A shallow protein surface that mixes exposed hydrophobic side chains with basic ones poses a chemical problem: a binder must cover the greasy parts without stranding polar groups. The site here, formed from helix and loops, belonged to PRELI domain-containing protein 1, mitochondrial-like isoform X1, from Homosclerophorida sponges. The binder was a nanobody. All structures and binding effects below are model predictions, not experimental findings.

Target: MASFQGKFYSSVHTVKNRWDQVTTALWKRYPNPMAKHVLWEDTISRELDDGKLKSKRLFGKTNRLPQWGKRFVSGSTTEAVVLEESIVDPDEETFVTYTRNLNMTRIMSVEEKCTYYPNPENKEWTCCKRQVWINSNVYGFSKALQAFGLMRFKDNIKKAQKGLEYVIEKMNEGTPNAPQVLPSVVGSSVRKTMPTV

Starting nanobody: QVQLQESGGGLVQPGGSLRLSCAASGRIFSDDAKSWFRQAPGKEREFVAVAFFGVGFRFYADSVQGRFTVSRDDAKNTVYLQMNSLKPEDTAVYYCAILRPEDDSSIEIYWGQGTQVTVSA

Numbering runs sequentially along each chain, not by an antibody scheme. Replacements were always in the binder and were made on the current lead, initially the starting nanobody.

## Round 1

Variant F29T, D31L, F52L, L99Q gave a predicted affinity loss. It could not be placed reliably, and the lead stood. Binder Leu99 in CDR3 had rested against target Val138 and Phe141, whereas the other replaced residues only grazed the target. A polar glutamine may have suited that hydrophobic patch poorly, but no replacement was isolated.

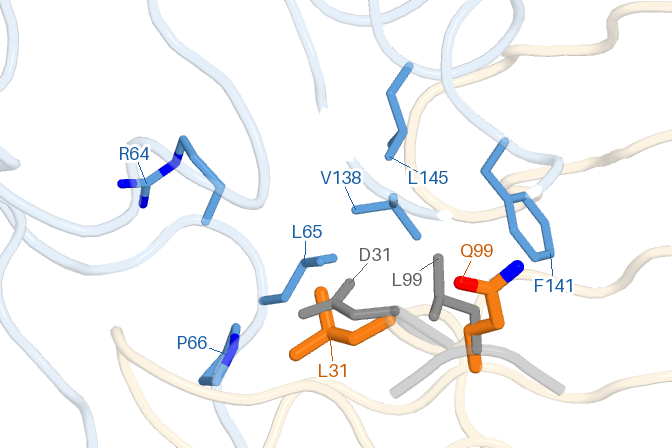
L99Q and D31L laid onto the earlier pose near target Pro66, Val138 and Phe141, with old side chains gray, new ones orange and target residues blue. Each close-up shows one of several predicted models, with close polar atoms joined by dashes; the text counts only contacts that most of the models share.

## Round 2

The pair F57L and E102S weakened the predicted interaction. Binder Phe57 in CDR2 had covered target Ala147, Phe148 and Met151, while Glu102 had no steady partner. Leucine perhaps covered less of that helix, though the variant's pose was too uncertain to tell. Neither replacement was kept.

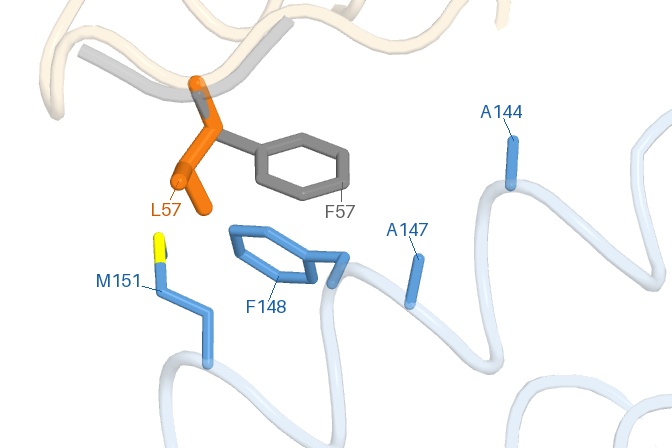
F57L laid onto the earlier pose beside target Ala147, Phe148 and Met151.

## Round 3

When D31G was introduced, the modelled complex was about as tight as before. In CDR1, binder Asp31 had brushed target Pro66, and glycine brushed target Gln67 and Trp68 instead. The side chain apparently contributed little in this design, so the lead stayed.

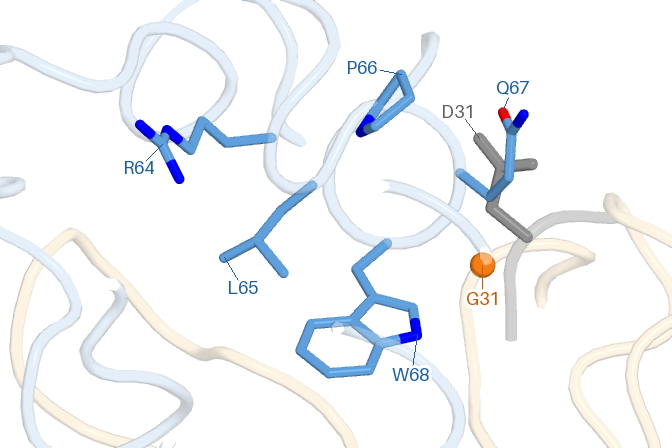
D31G beside target Pro66, Gln67 and Trp68.

## Round 4

Under F29E, F59Y, R100K and I109K, predicted binding was worse. Binder Phe59 had lain along target Lys143, Ala144 and Ala147, and binder Phe29 and Ile109 had lightly touched target Trp68 and Phe141, respectively. Charges beside those rings may have been costly, but no dependable pose emerged. The set was dropped.

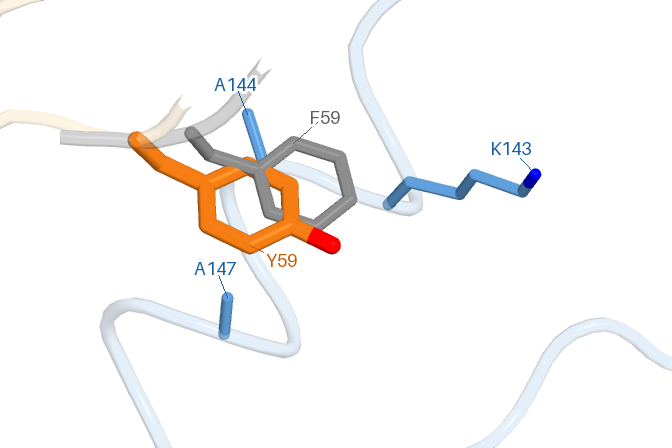
F59Y beside target Lys143, Ala144 and Ala147.

## Round 5

According to the model, F29N, S35I, F52Y and F59Y greatly decreased binding. The variant had no trustworthy placement and was discarded. Binder Ser35 had sat against target Phe141, and binder Phe52 had skimmed target Leu145 and Phe148. Crowding by isoleucine or burial of a tyrosine hydroxyl were possible causes.

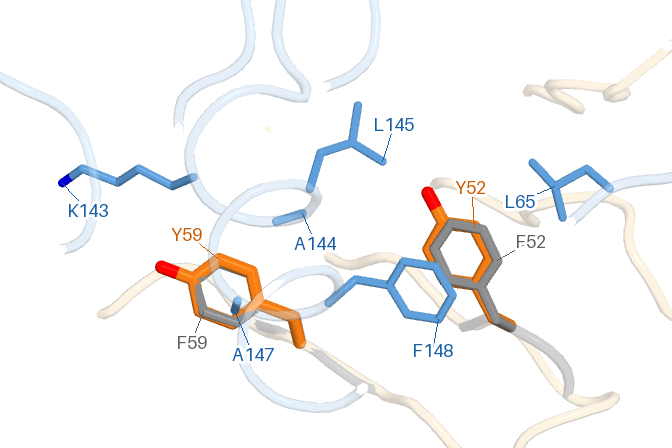
F52Y and F59Y laid onto the earlier pose near target Lys143, Ala144, Leu145 and Phe148.

## Round 6

Variant E102R showed a loss in predicted affinity and was not kept. Binder Glu102 in CDR3 had no lasting contact, and the arginine variant's position was unresolved, so contacts offered no explanation. Reversing the charge near a site bearing lysines and arginines might have been unfavorable.

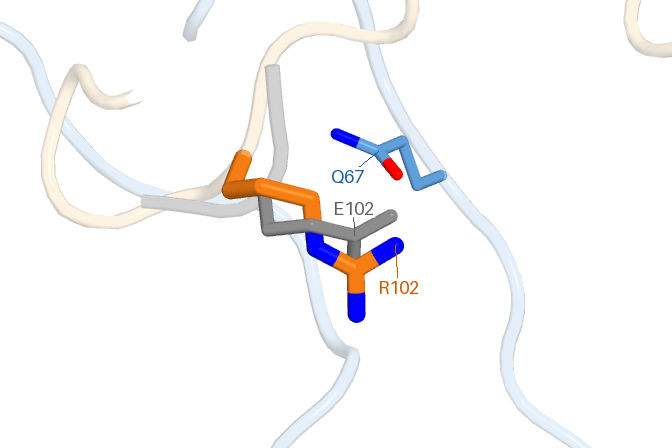
E102R laid onto the earlier pose near target Gln67.

## Round 7

L99F weakened the computed interaction. The binder's leucine had fitted against target Val138 and Phe141, but with phenylalanine the complex became uncertain. Hydrophobicity alone seemed insufficient here, perhaps because a rigid ring was the wrong shape. Leu99 stayed.

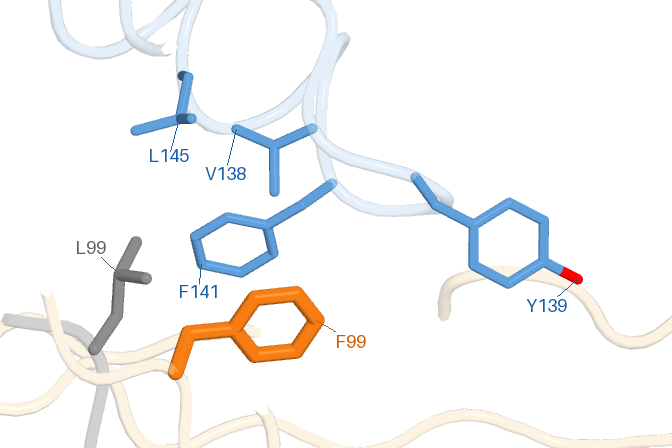
L99F beside target Val138, Phe141 and Leu145.

## Round 8

With I107Y, the predicted complex was far tighter, and this became the current lead. The binder's CDR3 isoleucine had touched target Ile107 and Val138; tyrosine kept only Val138. Those contacts did not explain so large a gain, although a broad ring with a polar tip could suit the border between hydrophobic surface and exposed loop.

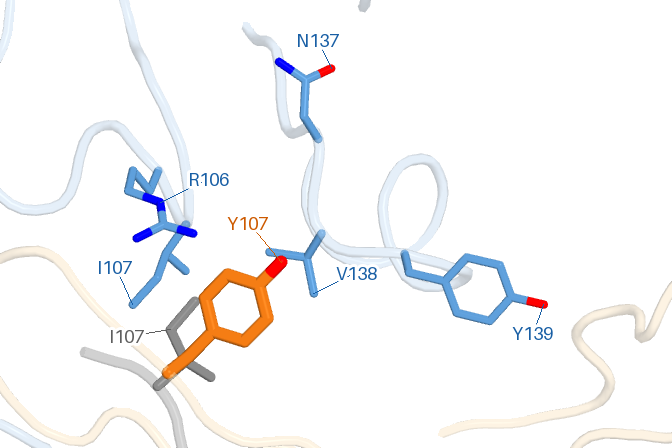
I107Y among target Arg106, Ile107, Val138 and Tyr139.

## Round 9

Under D31L, L99I, S105T and Y107I, predicted binding was far worse, with no credible pose, and the lead held. In that lead, binder Asp31 formed a salt bridge with target Arg71, which leucine could not reproduce. Binder Leu99 reached target Trp68, Val138 and Phe141, and binder Ser105 hydrogen-bonded through its backbone to target Arg106. Undoing the Tyr107 gain probably accounted for part of the loss.

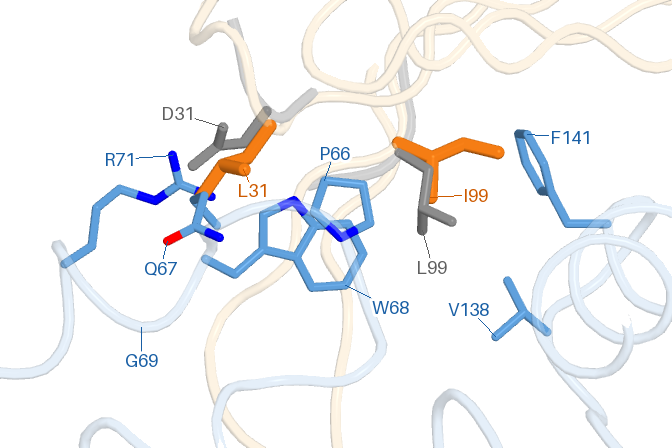
D31L and L99I laid onto the earlier pose near target Trp68, Arg71, Val138 and Phe141.

## Round 10

In the model, F52D, P101D, D103S and D104S decreased binding, and they were set aside. Binder Phe52 had nestled against target Pro66, Leu145 and Phe148, contacts that aspartate lost. Binder Asp101 gained a backbone hydrogen bond to target Arg71, but Ser103 left target Phe72, Ser104 lost a backbone bond to target Met104, and Val50 left target Phe141. Reduced hydrophobic cover was a plausible cause.

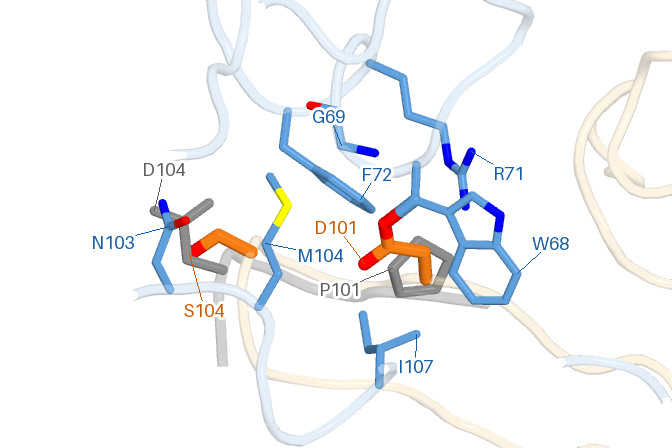
P101D and D104S near target Trp68, Arg71, Asn103 and Met104.

## Round 11

Variant P101F, S105G brought a predicted affinity gain and became the current lead. Binder Pro101 had leaned on target Trp68; phenylalanine met target Ile107 and hydrogen-bonded through its backbone to target Arg71. Binder Gly105 gave up serine's bond to target Arg106, and binder Asp104 lost target Asn103 and Met104. A larger hydrophobic group and a more flexible CDR3 may have outweighed these losses, but neither was tested alone.

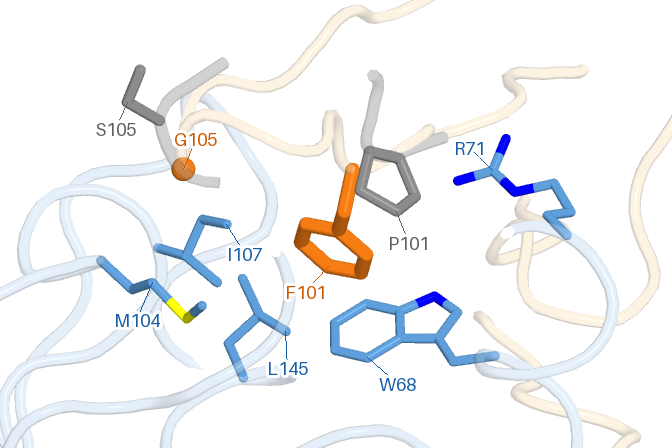
P101F and S105G near target Trp68, Arg71, Met104 and Ile107.

## Round 12

G54F with D103P left the predicted interaction essentially unchanged, along with the lead. Binder Gly54 had grazed target Gln67, whereas phenylalanine spread over target Leu65, Pro66 and Gln67. Binder Pro103 kept aspartate's contact with target Phe72. The added contact brought no evident net benefit.

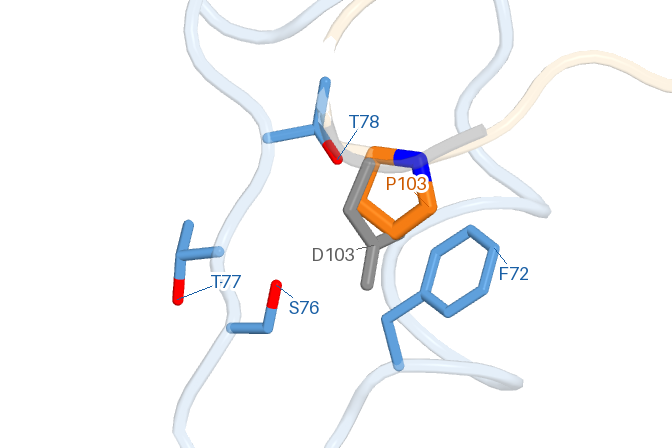
D103P near target Phe72, Ser76 and Thr77.

## Round 13

When S35K and G54K were introduced, the modelled complex was far weaker and lacked a settled pose. Both were dropped. Binder Ser35 had adjoined target Phe141, and binder Gly54 had lain near target Gln67. Since position 54 had accepted bulk, crowding at 35 seemed the likelier cause, though either new charge could have mattered.

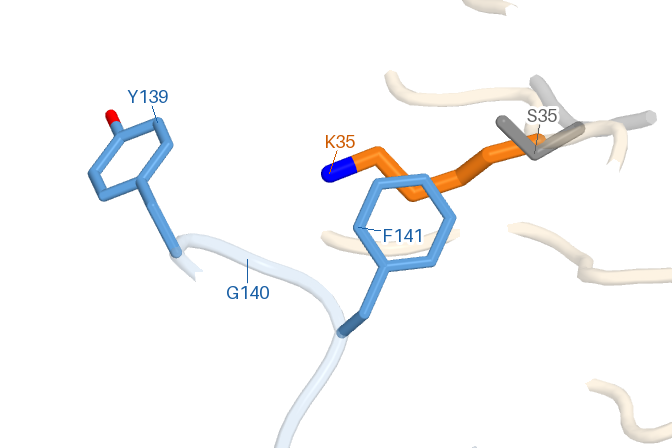
S35K laid onto the earlier pose beside target Gly140 and Phe141.

## Round 14

Under A33G, G54S, V55H and D103P, predicted binding was better, and the set became the current lead. Binder Val55 had touched target Leu65 and Phe148; histidine kept Phe148 and hydrogen-bonded to the backbone of target Gln67. Binder Gly33 and Ser54 had no steady partners, and Pro103 traded target Phe72 for a light touch on Met104. Binder Phe47, Phe52 and Phe101 gained target Phe141, Phe148 and Leu145, respectively. Histidine's polar ring plausibly suited this boundary, but credit could not be separated.

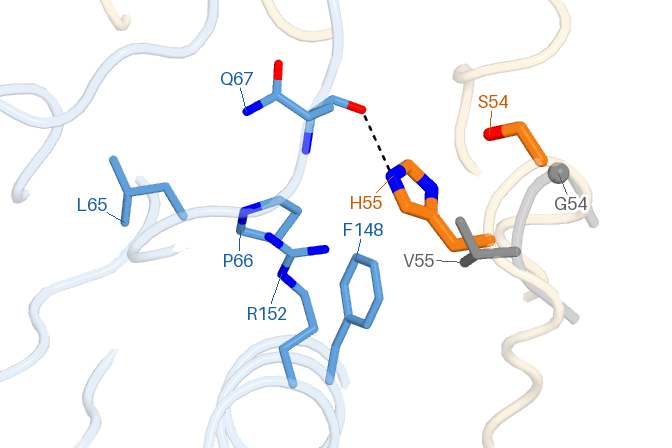
V55H and G54S near target Leu65, Gln67 and Phe148.

## Round 15

According to the model, F59Y with Y107R decreased binding, so the lead remained. Binder Tyr59 preserved phenylalanine's helix contacts. Binder Arg107 kept target Val138 but lost tyrosine's contact with target Arg106 and its hydrogen bond to the target Tyr139 backbone. Binder Leu99 slid from target Val138 to Leu145, and binder Phe101 left target Trp68. Repulsion from target Arg106 may have contributed.

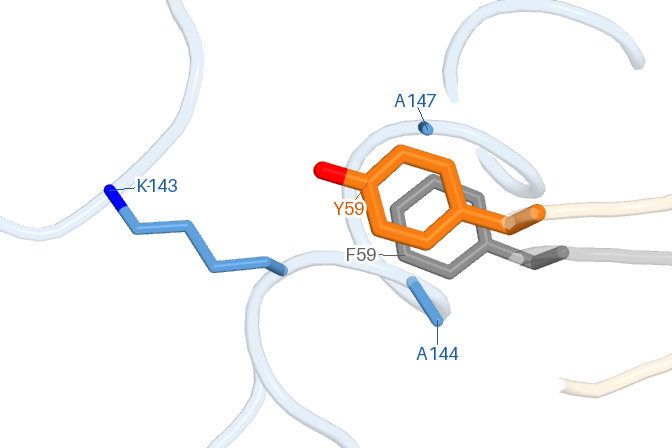
F59Y against target Lys143, Ala144 and Ala147.

## Round 16

Variant D31W, F101Y produced a predicted affinity loss and was not kept. Binder Asp31 had touched target Trp68 and hydrogen-bonded to the target Gly69 backbone; tryptophan met target Arg64 instead. Binder Phe101 had spanned target Trp68, Ile107 and Leu145, of which tyrosine retained only Ile107. Binder Phe47 also left target Phe141. The larger side chains apparently fitted less well around target Trp68.

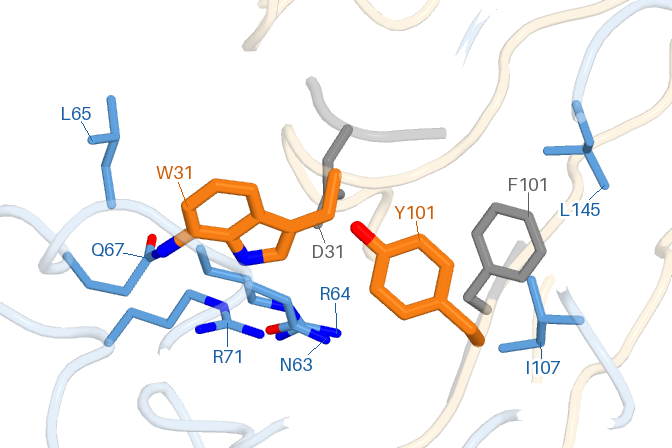
F101Y and D31W near target Arg64, Arg71, Ile107 and Leu145.

## The resulting design

The best design came from round 14 and carried A33G, G54S, V55H, P101F, D103P, S105G and I107Y. Its predicted binding was far better than the start's, although confidence in the interface was only moderate.

Final nanobody: QVQLQESGGGLVQPGGSLRLSCAASGRIFSDDGKSWFRQAPGKEREFVAVAFFSHGFRFYADSVQGRFTVSRDDAKNTVYLQMNSLKPEDTAVYYCAILRFEPDGSYEIYWGQGTQVTVSA

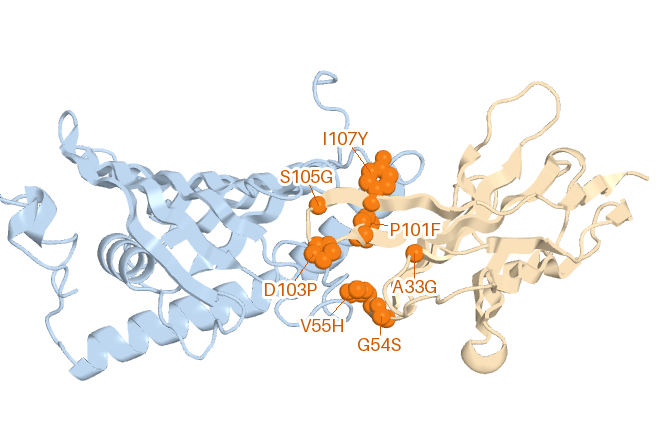
The whole final complex, with the target pale blue, the binder pale orange and side chains differing from the start as orange spheres.

The predictions favored hydrophobic cover with hydrogen bonds at its edges. Target Phe141 was surrounded by binder Phe37, Phe47, Val50, Leu99, Ile109 and the small Ser35, while binder Phe52, Phe57 and Phe59 covered the helix from target Lys143 to Met151. Tyrosine at binder position 107 was the clearest single preference. Binder Phe101, bridging hydrophobic residues, and His55, bonding to target backbone, were favored only within groups. Binder Asp31 also reached the target backbone, though glycine had been tolerated early on.

The predictions disfavored phenylalanine at binder position 99 and arginine at 102, each tested alone. Less certainly, they argued against large residues at 35, replacing the CDR2 phenylalanines, and adding positive charge near this site.